Mutations in a minibinder against an RCK N-terminal domain-containing protein

The target was an RCK N-terminal domain-containing protein from Chloroflexota.

Target sequence: MYYSFKHEFLINNSYTYQMTEEKLQQNHEIKKLRIVILGYNNFTTSIIQKFHEESSSVSIICDLEKIPPVHKKNFLNQNNINLHQITNSLINDFSNVRIKESDLFLAVTDSDLLNLMAIQISQNIFHIPKNKAMCIISNEDLAKIYINIGIKCINTSHVITENISNELNRQ

Starting binder sequence: MSKKLSKEEKEKIKDLLRKNKPIIKKFWDVYNSDDDDDDKDEEYDELQEQFYKNLKKIQKIVKEND

Predicted complex (target, then binder):
């Protein structure tokens, strides 16, 4: 009893100390994000530019033939950017990029319908938390509907219009 | 600006969204099945079409109130 109790107490205290030290270390370092992006367009390139040095990996699922050759060359030179050919099985595509292990999933294709399907698959099949998955939706009314059911949707036209309005009301 | 949906339209949209959950489950069942890859590809295409048809119905309801 004495040896068992003392051993258990020391293990628990060591674990607690180790976890606190690791949390302090994480607070002093830039968090490295594992990002999965569905789609290749100007949103994708902006996201890569913004986050690729702050991320441990960026996996892009898209039609690879739509990537300009100069961009493909740049991506091949960066060992943290991975390209995956999109198929008609998003479940297979998401499994291949290990989407469950991602910190952020972004559905930013040019198709509102594909983006919404991808988000619902990611949440219902792969159990990605709602706060770690976002999509863009060009149709404002469709975006409002999906926001009401708890999907993080960004309406691109609304964001642009709000920025124009803010510029007009600057002061 | 007149984008107010009637109670009946809101309920129809909720029903269409609800119908997409079983379609997602069927995607999972196909993925886990013993079917060969060519048969799976055909099933994925059919399920994607069903999923999109429901979203297009929602989109049409919303567009007709614009």
């Amino acid at each position: 009893m004495y040896y068992s109790f003392k051993h258990e107490f020391l293990i628990n205290n060591s674990y607690t100390y180790q976890m606190t030290e690791e949390k302090l270390q994480q607070n002093h370092e830039i968090k490295k994000l594992r990002i999965v992006i569905l789609g290749y367009n100007n949103f994708t390139t902006s996201i890569i530019q913004k986050f690729h040095e702050e991320s441990s990996s960026v996996s892009i699922i898209c039609d690879l033939e739509k990537i300009p050759p100069v961009h493909k060359k740049n991506f091949l030179n960066q060992n943290n950017i991975n390209l995956h050919q999109i198929t008609n099985s998003l479940i297979n595509d998401f499994s291949n990029v290990r989407i469950k292990e991602s910190d952020l999933f972004l559905a930013v294709t040019d198709s509102d319908l594909l983006n919404l399907m991808a988000i619902q698959i990611s949440q219902n099949i792969f159990h990605i938390p709602k706060n770690k998955a976002m999509c863009i939706i060009s149709n404002e009314d469709l975006a409002k509907i999906y926001i009401n059911i708890g999907i993080k949707c960004i309406n691109t036209s609304h964001v642009i219009t709000e920025n124009i309005s803010n510029e007009l009301n600057r002061q | 600006m007149s984008k107010k949906l009637s109670k009946e339209e809101k309920e129809k949209i909720k029903d269409l969204l609800r119908k997409n959950k079983p379609i997602i489950k069927k995607f999972w069942d196909v993925y886990n099945s013993d079917d060969d890859d060519d048969d799976k590809d055909e099933e994925y295409d059919e399920l994607q079409e069903q999923f999109y048809k429901n979203l297009k119905k929602i989109q049409k309801i919303v567009k007709e109130n614009d």

Every structure and binding outcome described here was predicted by computer, not measured.

Design 1. The first mutation put tryptophan in place of Tyr31, a residue in the binder's first helix that rested against the target's Ile91 and Asn92. The predicted effect was negative, and no reliable complex emerged. The larger double ring may have been too bulky for this spot.

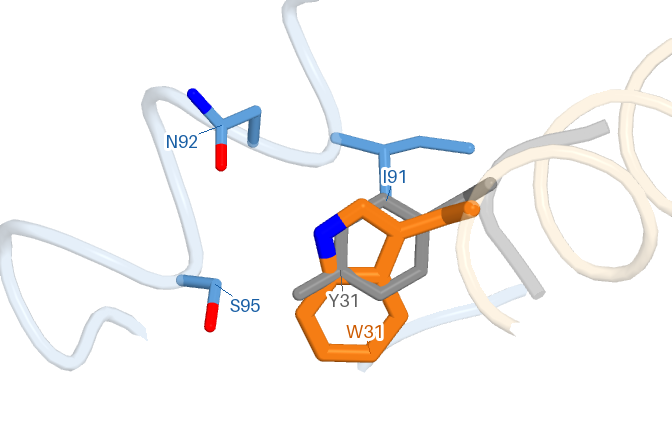
Tryptophan in place of Tyr31 near the target's Ile91, Asn92 and Ser95, with the old side chain gray, the new one orange and target residues blue. Dashes in these pictures mark polar contacts in a single prediction; the text goes by what most predictions agree on, which may be fewer bonds.

Design 2. On the second helix, the binder took alanine in place of Tyr44, which had lain against the target's Asn88 and Ser89 and hydrogen-bonded to the serine. It underperformed the template, still the starting design, in silico. Its placement was uncertain, but a methyl group could hardly have covered that loop as the ring did.

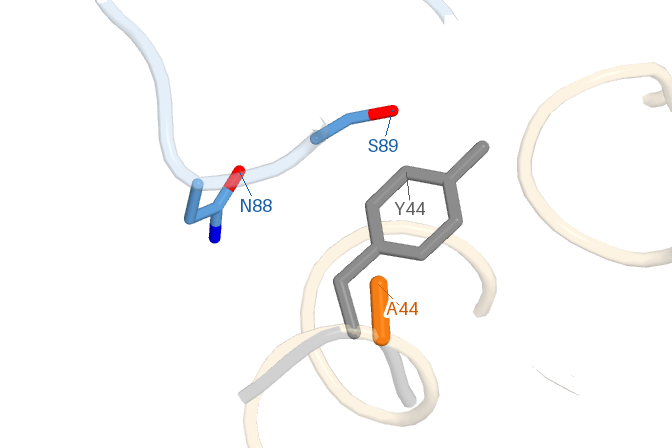
Alanine in place of Tyr44 by the target's Asn88 and Ser89, with the variant overlaid on the template's pose.

Design 3. Two mutations came together: glutamine in place of Asp41 and tyrosine in place of Val62. Asp41 had touched the target's Asn88 and formed a backbone hydrogen bond with it, while Val62 met the target's Asp141. Their predicted effect was negative. With no dependable model of the complex, neither could be singled out.

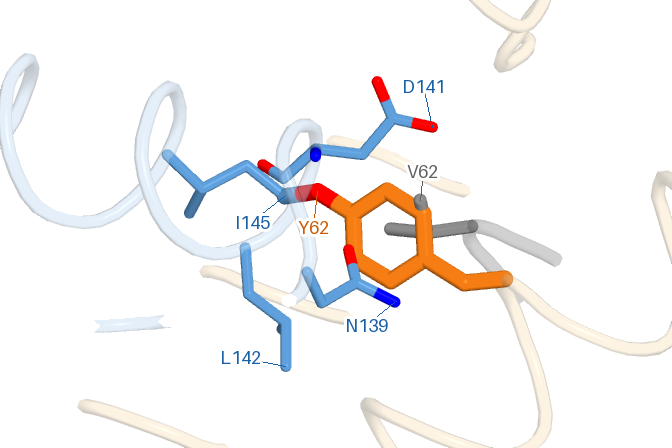
Tyrosine in place of Val62, with the target's Asn139, Asp141, Leu142 and Ile145.

Design 4. This binder had leucine in place of Asp41, the partner of the target's Asn88, and isoleucine in place of Tyr52, whose ring lay on the target's Leu113, Leu114 and Met117. In silico it underperformed, and its position was unresolved. Isoleucine may have covered too little of that hydrophobic patch, or leucine may have suited the polar loop poorly.

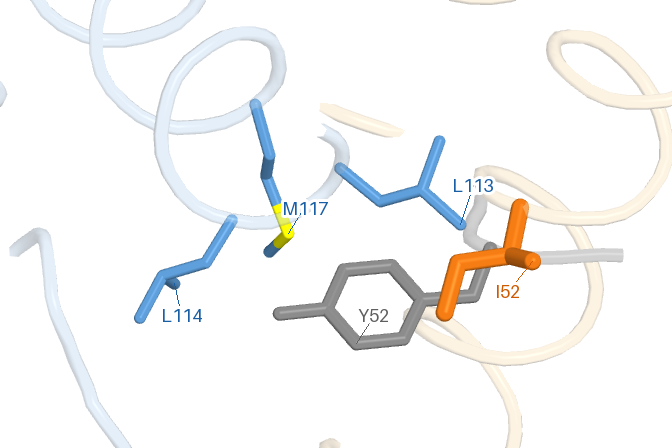
Isoleucine in place of Tyr52, facing the target's Leu113, Leu114 and Met117.

Design 5. The first helix received tryptophan in place of Phe27 and threonine in place of Tyr31. Both original rings had touched the target's Ile91, with Phe27 also reaching Met117 and Tyr31 reaching Asn92. The predicted effect was negative, with no convincing fit. Enlarging one side chain and shrinking its neighbor possibly spoiled their joint packing around Ile91.

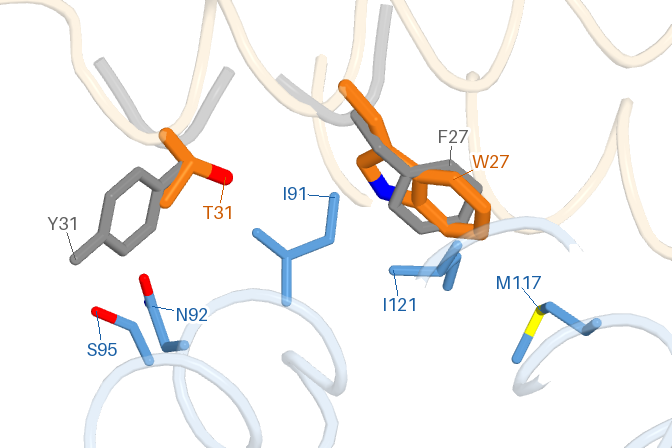
Tryptophan in place of Phe27 and threonine in place of Tyr31, among the target's Ile91, Asn92, Ser95, Met117 and Ile121.

Design 6. Lysine went in place of Phe51, which sat on the second helix against the target's Met117 and Gln120. This design underperformed in silico and could not be placed with confidence. A flexible, charged chain was probably a poor substitute for a flat ring beside the methionine.

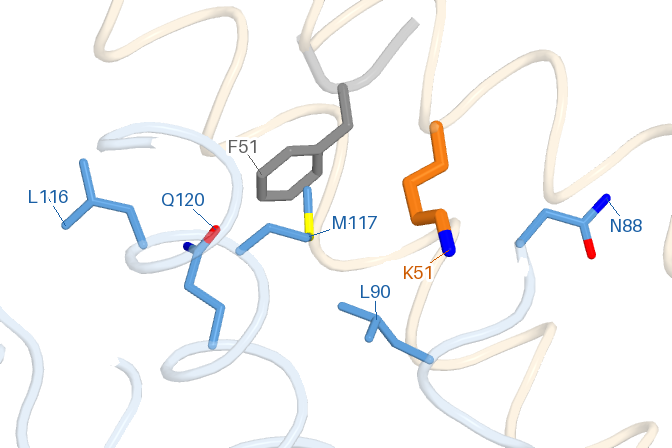
Lysine in place of Phe51, with the target's Asn88, Leu90, Leu116, Met117 and Gln120.

Design 7. The mutation was lysine in place of Ile13, a first-helix residue in contact with the target's Ile145. Its predicted effect was negative, and the binding arrangement was left in doubt. Burying a charge costs favorable interactions with water, which may explain why lysine did not suit this nonpolar contact.

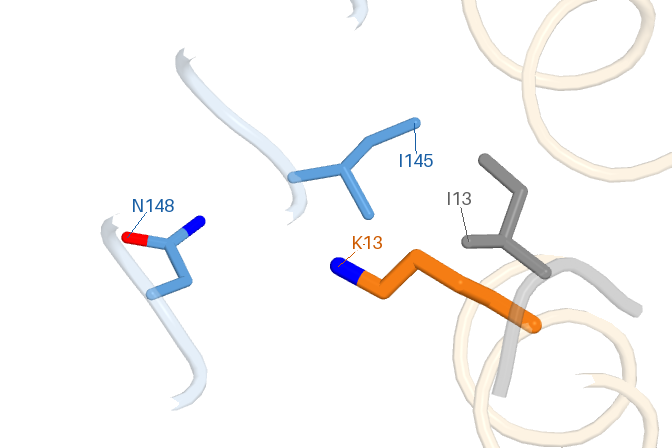
Lysine in place of Ile13, near the target's Ile145 and Asn148.

Design 8. Here the only change was tryptophan in place of Tyr52, the ring over the target's Leu113, Leu114 and Met117. The binder underperformed in silico, without a trustworthy pose. Since tryptophan is aromatic too, the site seemed to need something more specific, perhaps tyrosine's shape or its hydroxyl.

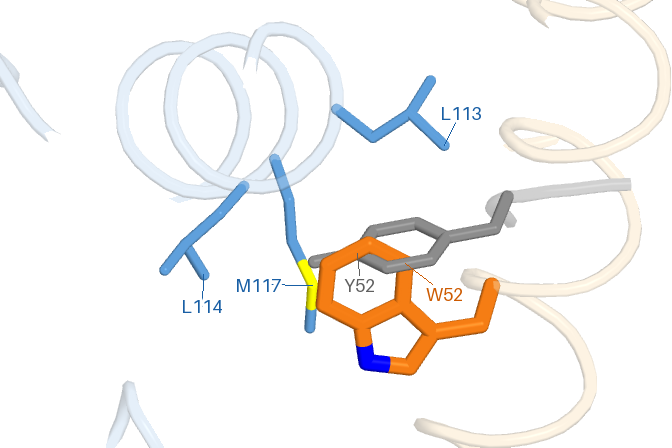
Tryptophan in place of Tyr52, beside the target's Leu113, Leu114 and Met117.

Design 9. The second helix gained leucine in place of Gln48, which touched the target's Met117, and leucine in place of Lys56, which touched its Leu113. Together they had a negative predicted effect, and no well-defined complex resulted. The contacts did not explain this, since both target partners were hydrophobic.

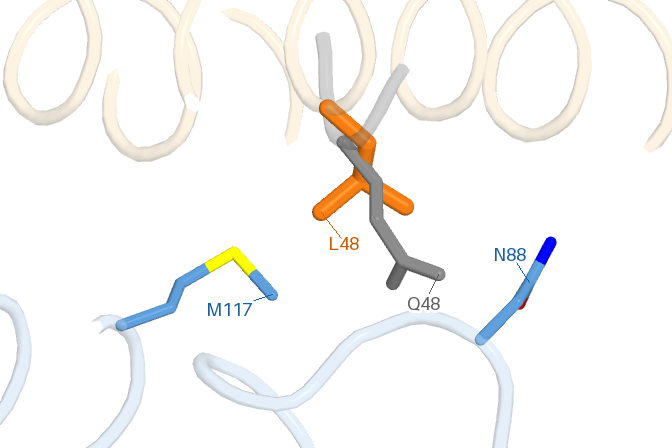
Leucine in place of Gln48, with the target's Asn88 and Met117.

Design 10. Leucine in place of Ile24 was paired with phenylalanine in place of Tyr31. Ile24 had nestled against the target's Gln120, Ile121 and Ile125, and Tyr31 against Ile91 and Asn92. Conservative as both mutations were, the design underperformed in silico and its docking was uncertain. Either the shifted branch point or the missing hydroxyl could have mattered.

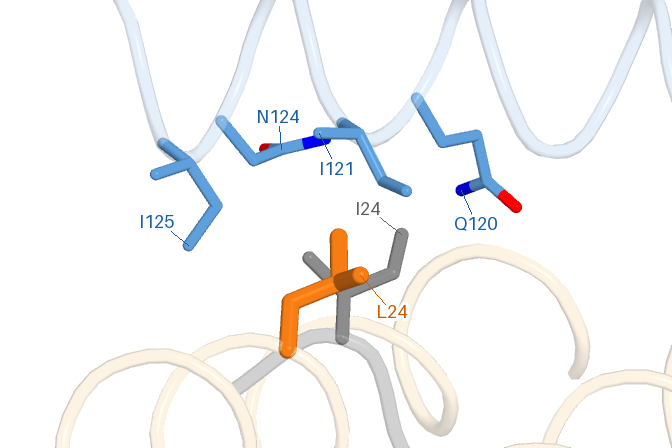
Leucine in place of Ile24, near the target's Gln120, Ile121, Asn124 and Ile125.

Design 11. This design carried tyrosine in place of Lys21, a first-helix residue that only grazed the target's Asn124. The predicted effect was negative. No credible pose was found, and so faint an original contact offered little explanation.

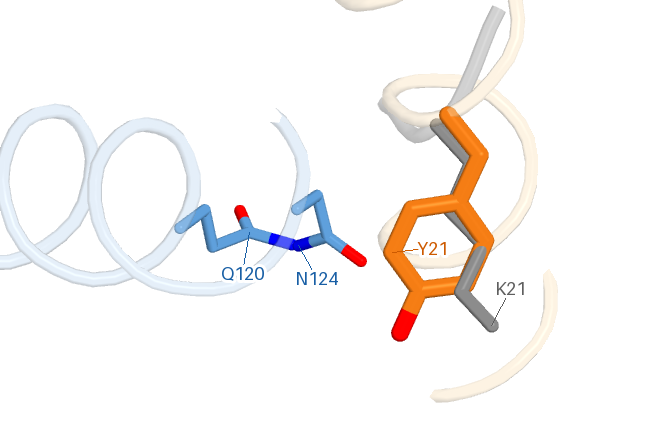
Tyrosine in place of Lys21, by the target's Gln120 and Asn124.

Design 12. The binder took valine in place of Leu55, which projected from the second helix onto the target's Leu113, Leu116 and Tyr146. It outperformed the template in silico by a wide margin. Valine kept the Leu113 contact and met Leu142 instead of the other two, while the binder's Phe51 now reached Leu116. The shorter side chain probably let the helix settle more snugly. This design became the template.

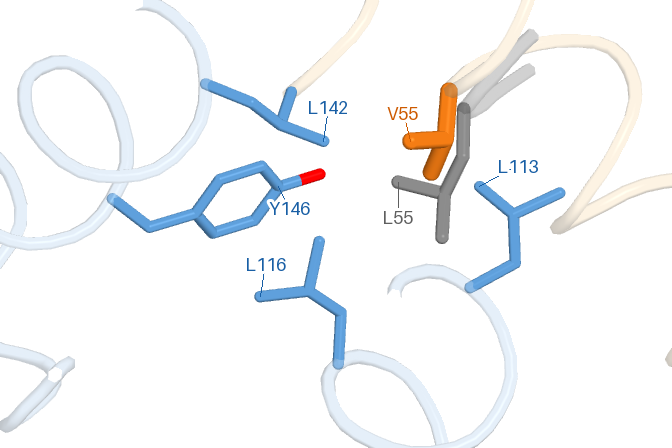
Valine in place of Leu55, among the target's Leu113, Leu116, Leu142 and Tyr146.

Design 13. To the Val55 template were added proline in place of Trp28, which touched the target's Ile125, and leucine in place of Phe51, which lay across Leu116, Met117 and Gln120. The predicted effect was strongly negative, and the complex could no longer be modelled reliably. Proline tends to disrupt helices, and both mutations removed aromatic surface, so either or both may have been responsible. Neither was kept.

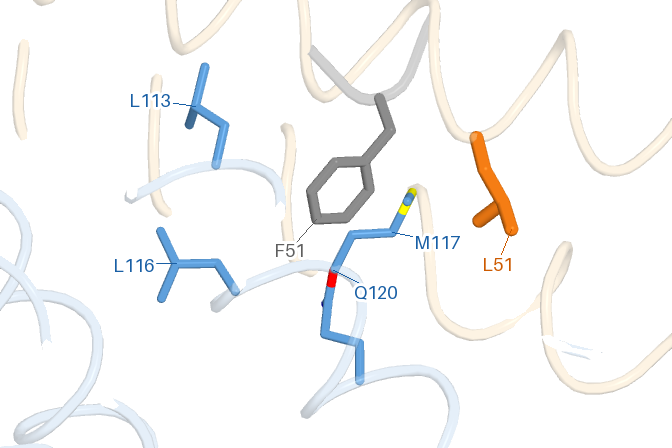
Leucine in place of Phe51, with the target's Leu113, Leu116, Met117 and Gln120.

Design 14. The mutations were asparagine in place of Asp45, which hydrogen-bonded to the target's Asn88, and isoleucine in place of Val62, which rested on its Asp141. The predicted effect was about neutral. Asn45 merely brushed Asn88, whereas Ile62 kept Asp141 and also reached Ile145. Added packing may have offset the lost hydrogen bond, or both may have mattered little. The template stayed as it was.

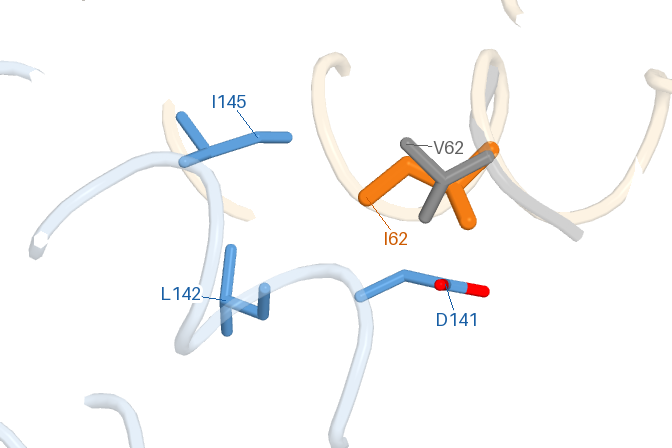
Isoleucine in place of Val62, beside the target's Asp141, Leu142 and Ile145.

Design 15. Late in the second helix came isoleucine in place of Gln59, which in the template touched the target's Leu142. The predicted effect was positive. Isoleucine met the same leucine, probably giving it a better hydrophobic partner than an amide. The binder's Asp66 also came close to the target's Asp141, a potentially repulsive pairing that did not cancel the gain. Ile59 joined Val55 in the template.

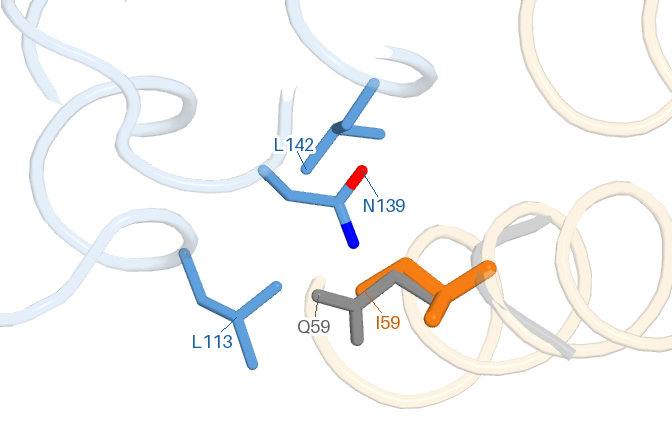
Isoleucine in place of Gln59, near the target's Leu113, Asn139 and Leu142.

Design 16. Proline in place of Ser2, a loop residue with no lasting target contact, accompanied tyrosine in place of Phe51, the ring on the target's Leu116, Met117 and Gln120. In silico, the pair outperformed the template. Pro2 settled against the target's Asp141 and Ile145. Tyr51 retained the ring's packing and added hydrogen bonds to Gln120 and to the backbone of Leu116 and Met117. The new loop contact, the hydroxyl or both could have helped, and both mutations were kept.

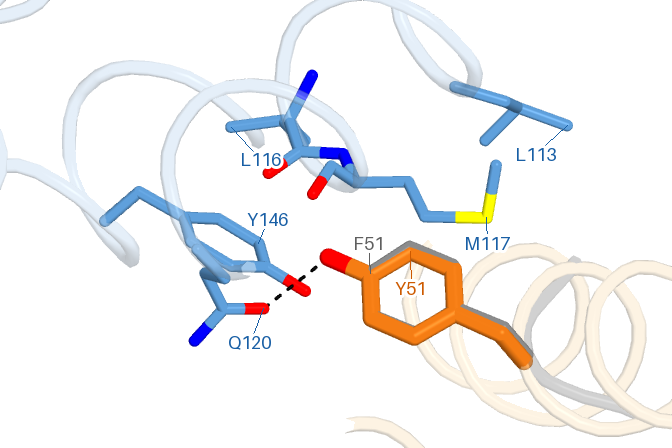
Tyrosine in place of Phe51, with the target's Leu113, Leu116, Met117, Gln120 and Tyr146.

Design 16 was the best overall. It carried Pro2, Tyr51, Val55 and Ile59, had a confidently predicted interface, and far outperformed the starting binder in silico.

Final binder sequence: MPKKLSKEEKEKIKDLLRKNKPIIKKFWDVYNSDDDDDDKDEEYDELQEQYYKNVKKIIKIVKEND

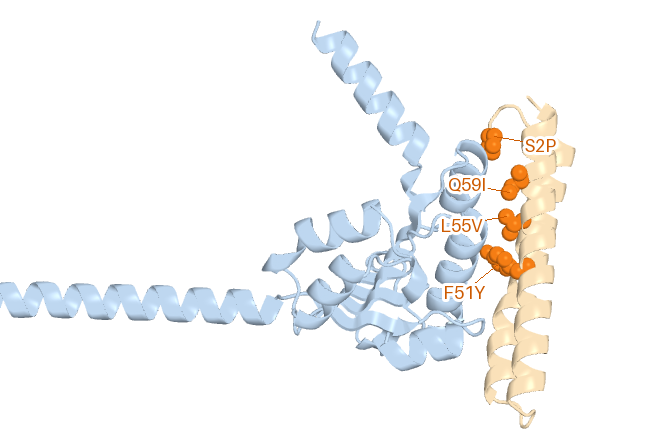
The whole final complex, with the target pale blue, the binder pale orange and side chains that differ from the start shown as orange spheres.

Against this target, the predictions favored hydrophobic side chains of well-matched size. The clearest gains came around the target's Leu113 and Leu142, with a compact valine at binder position 55 and a nonpolar isoleucine at 59. Beside them, the surface formed by the target's Leu114, Leu116, Met117 and Gln120 favored tyrosine at 52 and an aromatic ring at 51, where tyrosine could also form hydrogen bonds.

The binder's first helix supplied the other main packing. Ile13 and Leu17, joined by Pro2 from the loop, covered the target's Ile145 region, while Ile24, Phe27, Trp28 and Tyr31 lay along its Ile121, Ile125 and Ile91. The target's loop at Asn88 and Ser89 was met by the binder's Tyr44, Asp41 and Asp45, although Asp45 seemed replaceable when paired with Ile62.

The predictions argued against lysine at 13 or 51, alanine at 44, tryptophan at 31 or 52, and tyrosine at 21. Proline at 28 with leucine at 51 was especially unfavorable, though only tested as a pair. Extra bulk or hydrophobicity was not enough in itself: the models favored side chains that fitted the space and matched the chemistry of the target residues opposite them.